# Substitutions at a nanobody's interface with a DUF3562 protein

The target was a DUF3562 domain-containing protein from Streptomyces.

Target sequence: MHGHKAPEETERDAVLTVAERLKAVYAGRCAPEEIDAAVATAYAALRDRPVRAFIPVLVERRVRRMLKGPAN

Starting nanobody sequence: EVQLVESGGGLVQPGGSLRLSCAASGFTLSGGANSWVRQAPGKGLEWVATILSSSSFTDYVDSVKGRFTISRDNAKKSLYLQMNSLRAEDTAVYYCAKLELTGSGSPKEYRGQGTLVTVSS

In silico complex, binder last:
Amino acid sequence: MHGHKAPEETERDAVLTVAERLKAVYAGRCAPEEIDAAVATAYAALRDRPVRAFIPVLVERRVRRMLKGPAN
Amino acid sequence: EVQLVESGGGLVQPGGSLRLSCAASGFTLSGGANSWVRQAPGKGLEWVATILSSSSFTDYVDSVKGRFTISRDNAKKSLYLQMNSLRAEDTAVYYCAKLELTGSGSPKEYRGQGTLVTVSS
Repeated sequence: MHGHKAPEETERDAVLTVAERLKAVYAGRCAPEEIDAAVATAYAALRDRPVRAFIPVLVERRVRRMLKGPAN
Repeated sequence: EVQLVESGGGLVQPGGSLRLSCAASGFTLSGGANSWVRQAPGKGLEWVATILSSSSFTDYVDSVKGRFTISRDNAKKSLYLQMNSLRAEDTAVYYCAKLELTGSGSPKEYRGQGTLVTVSS
């Protein structure tokens, strides 16, 4: 059925990969639901960005900023 | 099923303040709201603020920073928006919302019925 992905679907898959990576990195420090909420917020805030190539990177950067602890 | 109920809207003069409240109905506690969004008459939805469940991290759209404060009472499962220094452009229906990431990677937004805020002389 999906032998060929639309650009938006490819972008969403990359954002899911970011979310799973962040859940692993923040395991024991943030609940997975909190990671999902942060990712959804960052992604929604970028919806009108005209250049889409860096969206997964920008989402991760924003979420890490939201969740950054003192060790950085 | 999560049901979200907003209250606290009304008519206020420019420079005034309002406090909006949002409650989850029933005992569906995992469905608590985390965000406020608004819709001005004839316009699309605009994200306003989000608070993470830890309450350590908040984020706001630039146009309301310094004027609005999102907060959460975890014991009451309630979400609040304190709105100060209101301006005519803040006139909108305000919705509390739960933003989540779907299995397809799309942001999904569960919203209540909304509460109208009118800022007018």

Every structure here, like the effect of every substitution, was predicted by computation rather than measured.

## CDR2 and CDR3 against the target's helices

We began with L52Y+S54K+S106D, numbered sequentially along the chain. Computed against the starting design, our first reference, it was strongly negative for binding. Binder L52 had rested on target A38, binder S54 had hydrogen-bonded to target E34, and binder S106 had grazed target R12. The variant could not be placed reliably on the target, and no single substitution could be blamed.

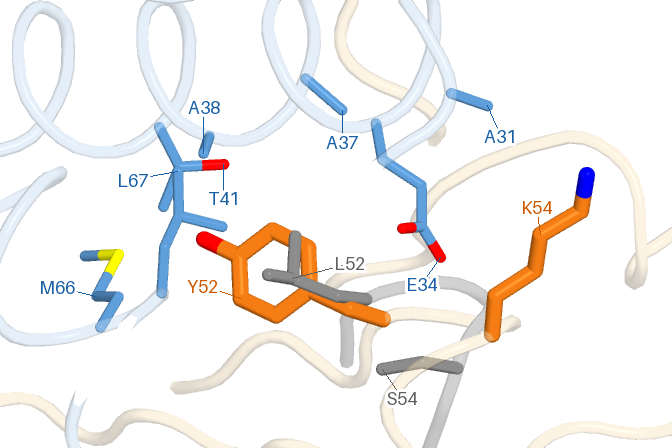
L52Y and S54K near target E34, A38 and M66, with old side chains in gray, new ones in orange and target residues in blue. The close-ups each come from a single predicted structure, whose polar contacts are dashed; the discussion ignores those that don't recur across predictions.

In silico, L101H lowered the expected affinity sharply. In the reference, this CDR3 leucine lay against target L16, D36, V39 and A40, a largely nonpolar patch. With histidine, no dependable binding arrangement emerged. A flat, polar ring was probably a poor replacement for a branched hydrocarbon on that surface.

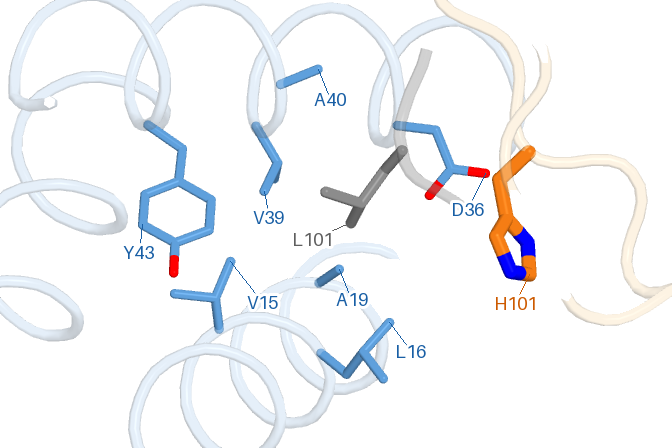
L101H laid onto the reference pose, among target L16, D36, V39 and A40.

The next change to the binder was N34A+T50Y+S104H, and the predicted outcome for binding was a steep decline. Binder T50 had sat against target T41, while binder N34 had brushed target A37 and binder S104 had brushed target R12 and L16. The variant's placement was uncertain. Tyrosine may have been too bulky for the threonine's space, but it was never tested alone.

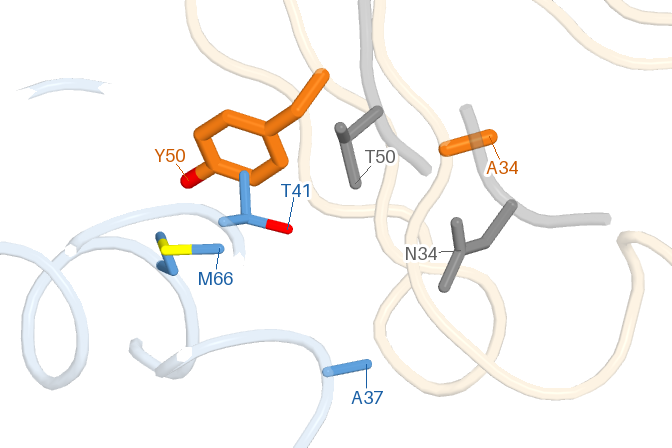
T50Y and N34A beside target A37, T41 and M66.

When we introduced L99V+L101F+G105D, what we saw was much looser predicted binding. Binder L99 had leaned on target T41, binder L101 had covered its nonpolar patch, and binder G105 had skimmed target R12, L16 and Y43. This variant shortened one leucine, enlarged the other and put a charge in place of a flexible glycine. Any of these might have disturbed CDR3, and there was no trustworthy pose to tell us which.

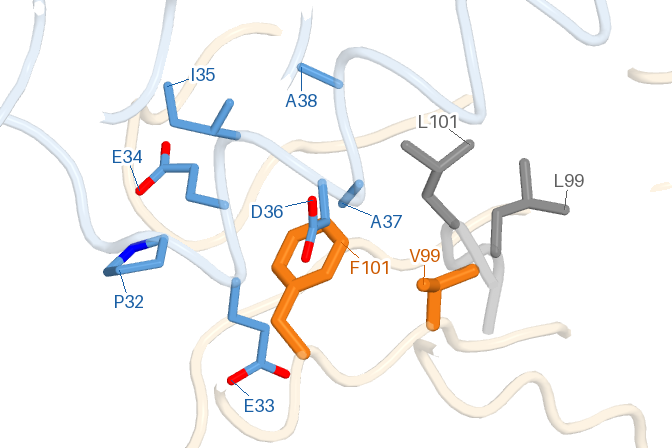
L101F and L99V laid onto the reference pose, with target residues P32 through A38.

If the binder took on L52K, its engagement with the target was expected to be severely impaired. The leucine had packed against target A38, and with lysine the complex had no convincing geometry. Target E34 was close enough to make a positive charge look attractive, yet the result suggested that this site preferred an uncharged, hydrophobic side chain.

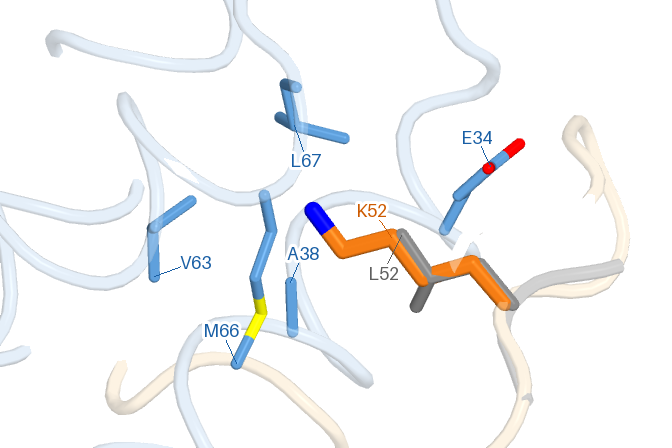
L52K laid onto the reference pose, near target E34, A38, M66 and L67.

Computed against the reference, S53K+F57L+L99G was heavily negative for binding. Binder S53 had hydrogen-bonded to target E34, binder F57 had lain on target M66 and L67, and binder L99 had met target T41. No reliable pose remained. Stripping the side chain from position 99 could have left a gap, though its share of the loss was unknown. The starting design was still our reference.

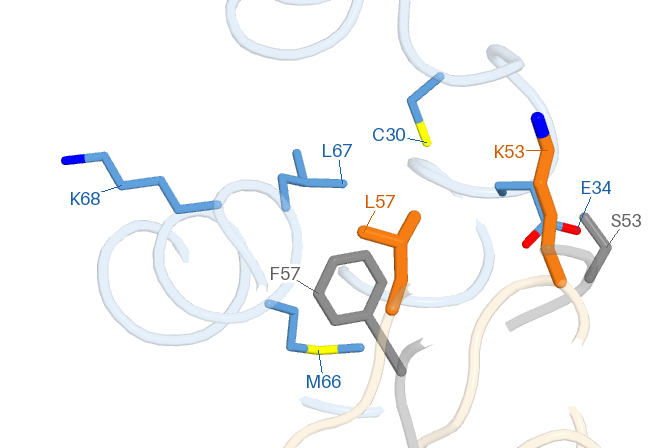
F57L and S53K near target E34, M66 and L67.

## CDR3 and the surfaces around target T41 and R12

In silico, L99F raised the expected affinity substantially, and this variant became the reference. Where the leucine had packed only against target T41, phenylalanine reached across target A40, T41 and A44, although binder L52 lost its contact with target A38.

Why might that have helped? Alanines one turn apart leave a low, nonpolar stretch on a helix, and a broad aromatic ring could plausibly cover it more fully than leucine did.

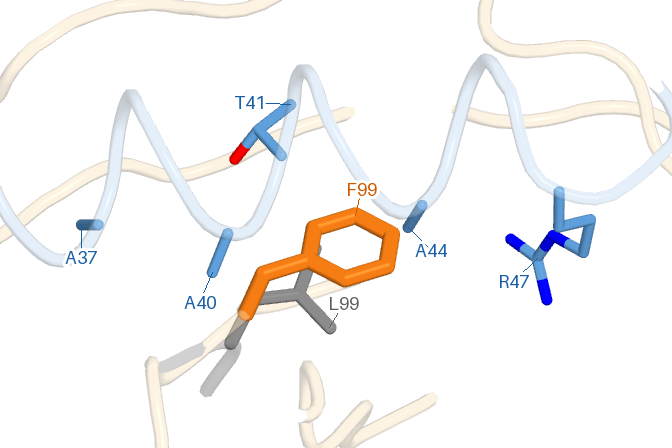
L99F against target A40, T41 and A44.

We then made the substitution S104E, and the modelled outcome for binding was a large decline. Serine had lightly touched target R12 and L16, whereas glutamate kept only a glancing contact with R12 and formed no salt bridge to it. Elsewhere, binder S53 gained a hydrogen bond to target E34. These small shifts did not explain so large a loss.

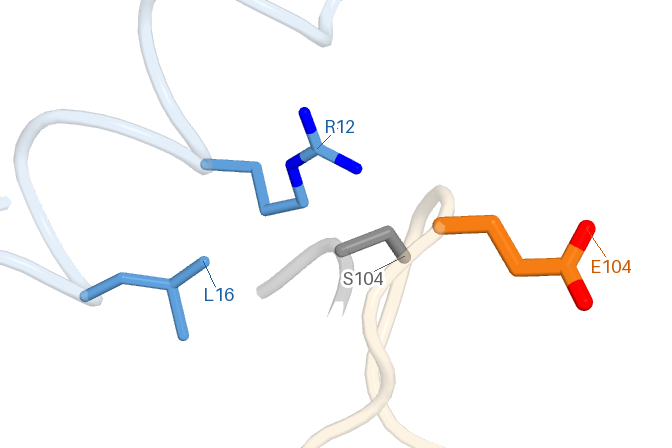
S104E beside target R12 and L16.

When we introduced G31N+S55D+S104E, the prediction showed looser binding. Binder G31 had grazed target E33, and binder S55 had hydrogen-bonded to target E34 through both backbone and side chain. Neither replacement held a steady contact, perhaps, in the aspartate's case, because target E34 repelled it. Binder position 104 still brushed target R12 and L16. The loss was smaller than with S104E alone, for reasons the contacts left unclear.

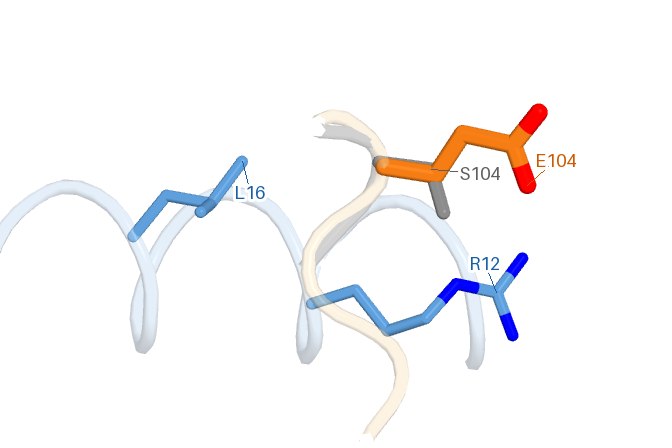
S104E, from the combined variant, near target R12 and L16.

With F99A in the binder, engagement with the target was predicted to be greatly impaired. Alanine kept the contact with target A40 but no longer reached T41 or A44. Farther away, binder F57 lost target G69, and binder K65 came close to the similarly charged target R65. This single substitution supported the idea that position 99 needed a large side chain, and the reference kept its phenylalanine.

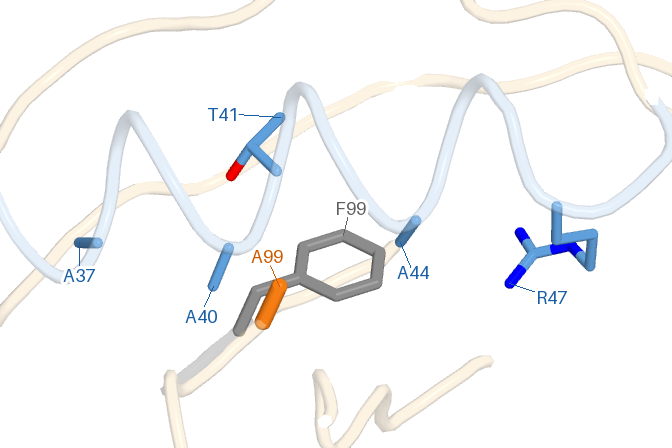
F99A facing target A40, T41 and A44.

## The target's C-terminal tail and the helix around Y43

Computed against the reference, F57K was positive for binding, and it was carried forward. In the reference, the phenylalanine had lain against target C30, L67, G69 and P70. Lysine still packed against target L67 and G69, and it added a hydrogen bond to the backbone of L67.

Its neighbours changed too. Backbone-to-backbone hydrogen bonds appeared between binder S56 and target N72, and between binder T58 and target P70. Binder W47 picked up target M66, while binder S54 lost a hydrogen bond to target E34. Lysine's flexible hydrocarbon stem and polar tip may have suited the exposed backbone here, letting the target's tail settle along CDR2.

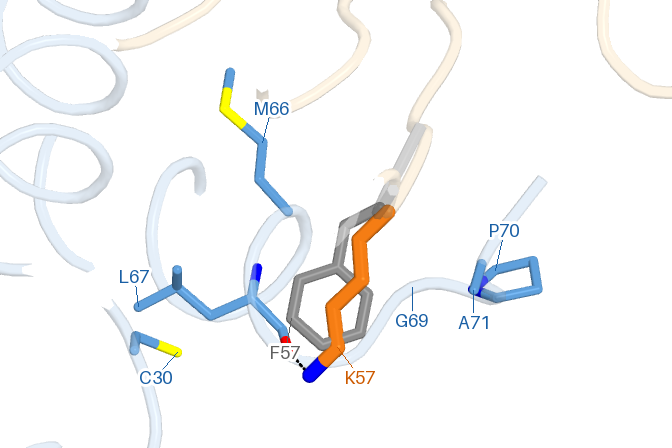
F57K among target C30, L67, G69 and P70.

In silico, S53G+S56G+P107V raised the expected affinity, giving us a new reference. Binder position 53 went from a backbone hydrogen bond with target E34 to a faint touch, while binder G56 retained the backbone bond to target N72. At binder position 107, valine kept proline's contacts with target A40 and Y43 but not A44. Binder W47 also lost target M66, and binder L101 lost target D36 and A40.

The contacts therefore did not explain the gain. Adding glycines and removing a proline might have let the loops relax, but no substitution could be credited individually.

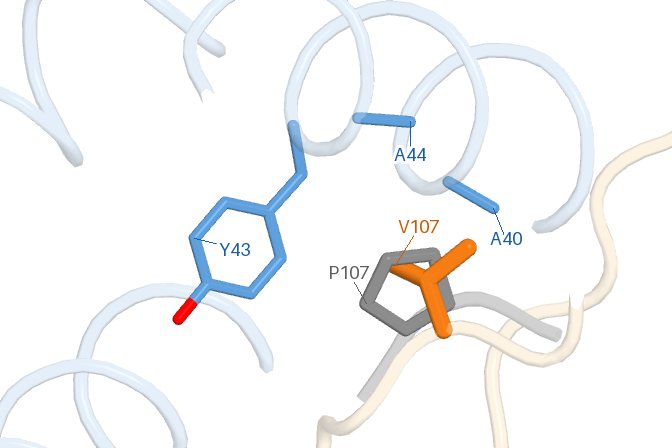
P107V beside target A40, Y43 and A44.

The binder next received V107Y, and the predicted outcome for binding was essentially no change. Tyrosine touched target A40 and Y43, as valine had, and also reached A44. Binder L101 regained target D36 and A40. The site apparently had room for a ring, but the added contact brought no clear benefit, so valine stayed.

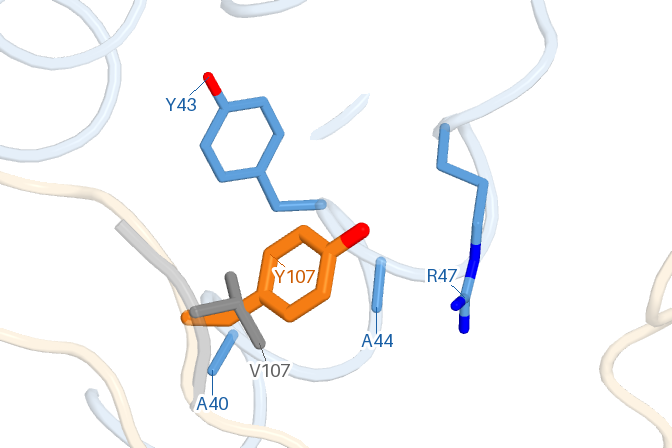
V107Y near target A40, Y43, A44 and R47.

When we introduced S55N+F99T+S104Y, we saw far looser modelled binding. Binder N55 gave up the serine's hydrogen bonds to target E34 and merely grazed target L67. Binder T99 touched target A40 and T41, even hydrogen-bonding to T41, but lacked the ring's reach to A44. Binder Y104, like the serine, only skimmed target R12 and L16.

Elsewhere, binder S54 gained a hydrogen bond to target E34, and binder L101 recovered target D36 and A40. However, binder K57 lost its hydrogen bond to target L67, and target R65 lost both a hydrogen bond with binder Y60 and a salt bridge with binder D62. Removing the ring was a plausible cause, given F99A, although this variant did not isolate it.

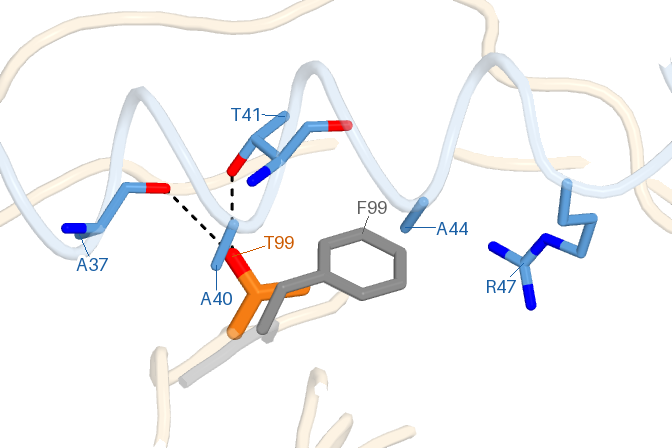
F99T against target A40, T41 and A44.

## Binder position 52, between target E34 and M66

If the binder took on L52E, its engagement with the target was expected to be impaired. Leucine had packed against target E34 and M66. Glutamate touched target M66 and L67 but brought its negative charge close to target E34.

Binder S54 and S55 lost their backbone hydrogen bonds to that residue, although S54 gained a side-chain bond to it and S55 found the backbone of target M66. Binder A33 also shifted from target A37 to T41. Charge repulsion probably unsettled CDR2, and the variant was set aside.

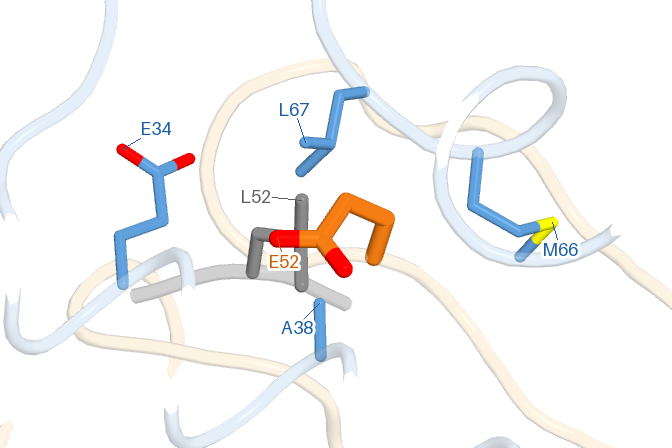
L52E among target E34, A38, M66 and L67.

Computed against the same reference, L52I was about flat for binding. Isoleucine stayed against target E34 and exchanged target M66 for L67. Binder S55 lost its hydrogen bonds to target E34, while binder S54 gained one and binder L101 regained target D36. A similarly sized hydrophobic residue seemed acceptable, with the neighbouring serine perhaps compensating. The reference kept leucine.

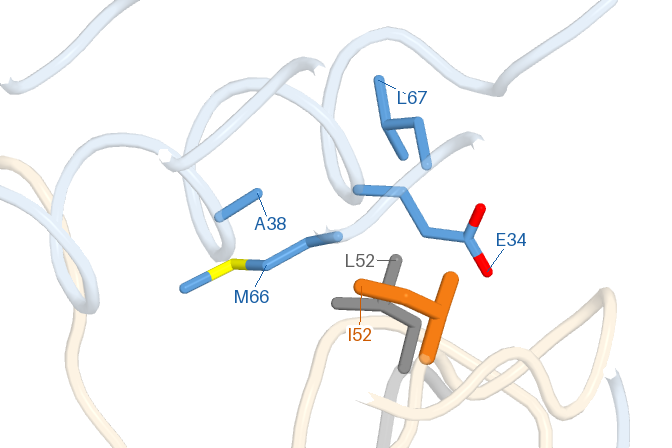
L52I among target E34, A38, M66 and L67.

## The interface as a whole

The best design carried S53G+S56G+F57K+L99F+P107V. It was predicted to bind far better than the starting nanobody, with a confidently modelled interface.

Final sequence: EVQLVESGGGLVQPGGSLRLSCAASGFTLSGGANSWVRQAPGKGLEWVATILGSSGKTDYVDSVKGRFTISRDNAKKSLYLQMNSLRAEDTAVYYCAKFELTGSGSVKEYRGQGTLVTVSS

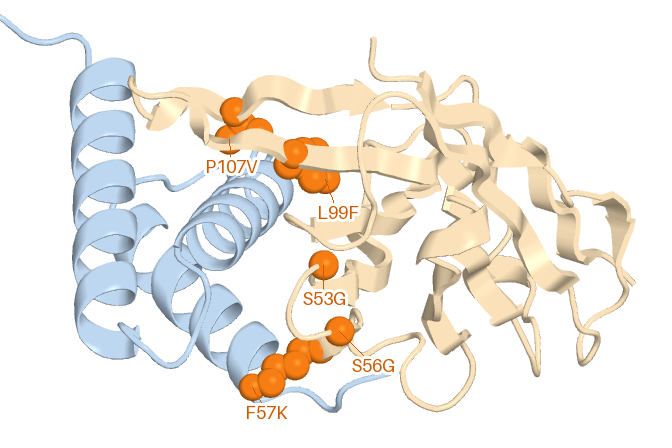
The whole final complex, with the target in pale blue, the binder in pale orange and the side chains that differ from the start as orange spheres.

So what did this target want from a binder? In CDR3, the predictions favored a broad aromatic side chain at position 99, spanning target A40, T41 and A44, and leucine at 101, against target L16 and V39. Binder position 107, beside target Y43, accepted valine or tyrosine.

In CDR2, they favored leucine or isoleucine at 52 and lysine at 57, where the loop's backbone paired with the target's tail. Serines at binder positions 54 and 55 supplied hydrogen bonds to target E34, while glycines at 53 and 56 were supported only as a group with V107. Among the unchanged residues, binder W47 and T50 packed against the target's helices, binder D59 and D62 formed salt bridges with target R65, and binder E109 paired with target R47.

The predictions argued against a small side chain at binder position 99, histidine at 101, glutamate at 104 and either charge at 52. A nearby opposite charge was not reason enough to add a charged residue, and more contacts did not always mean tighter predicted binding.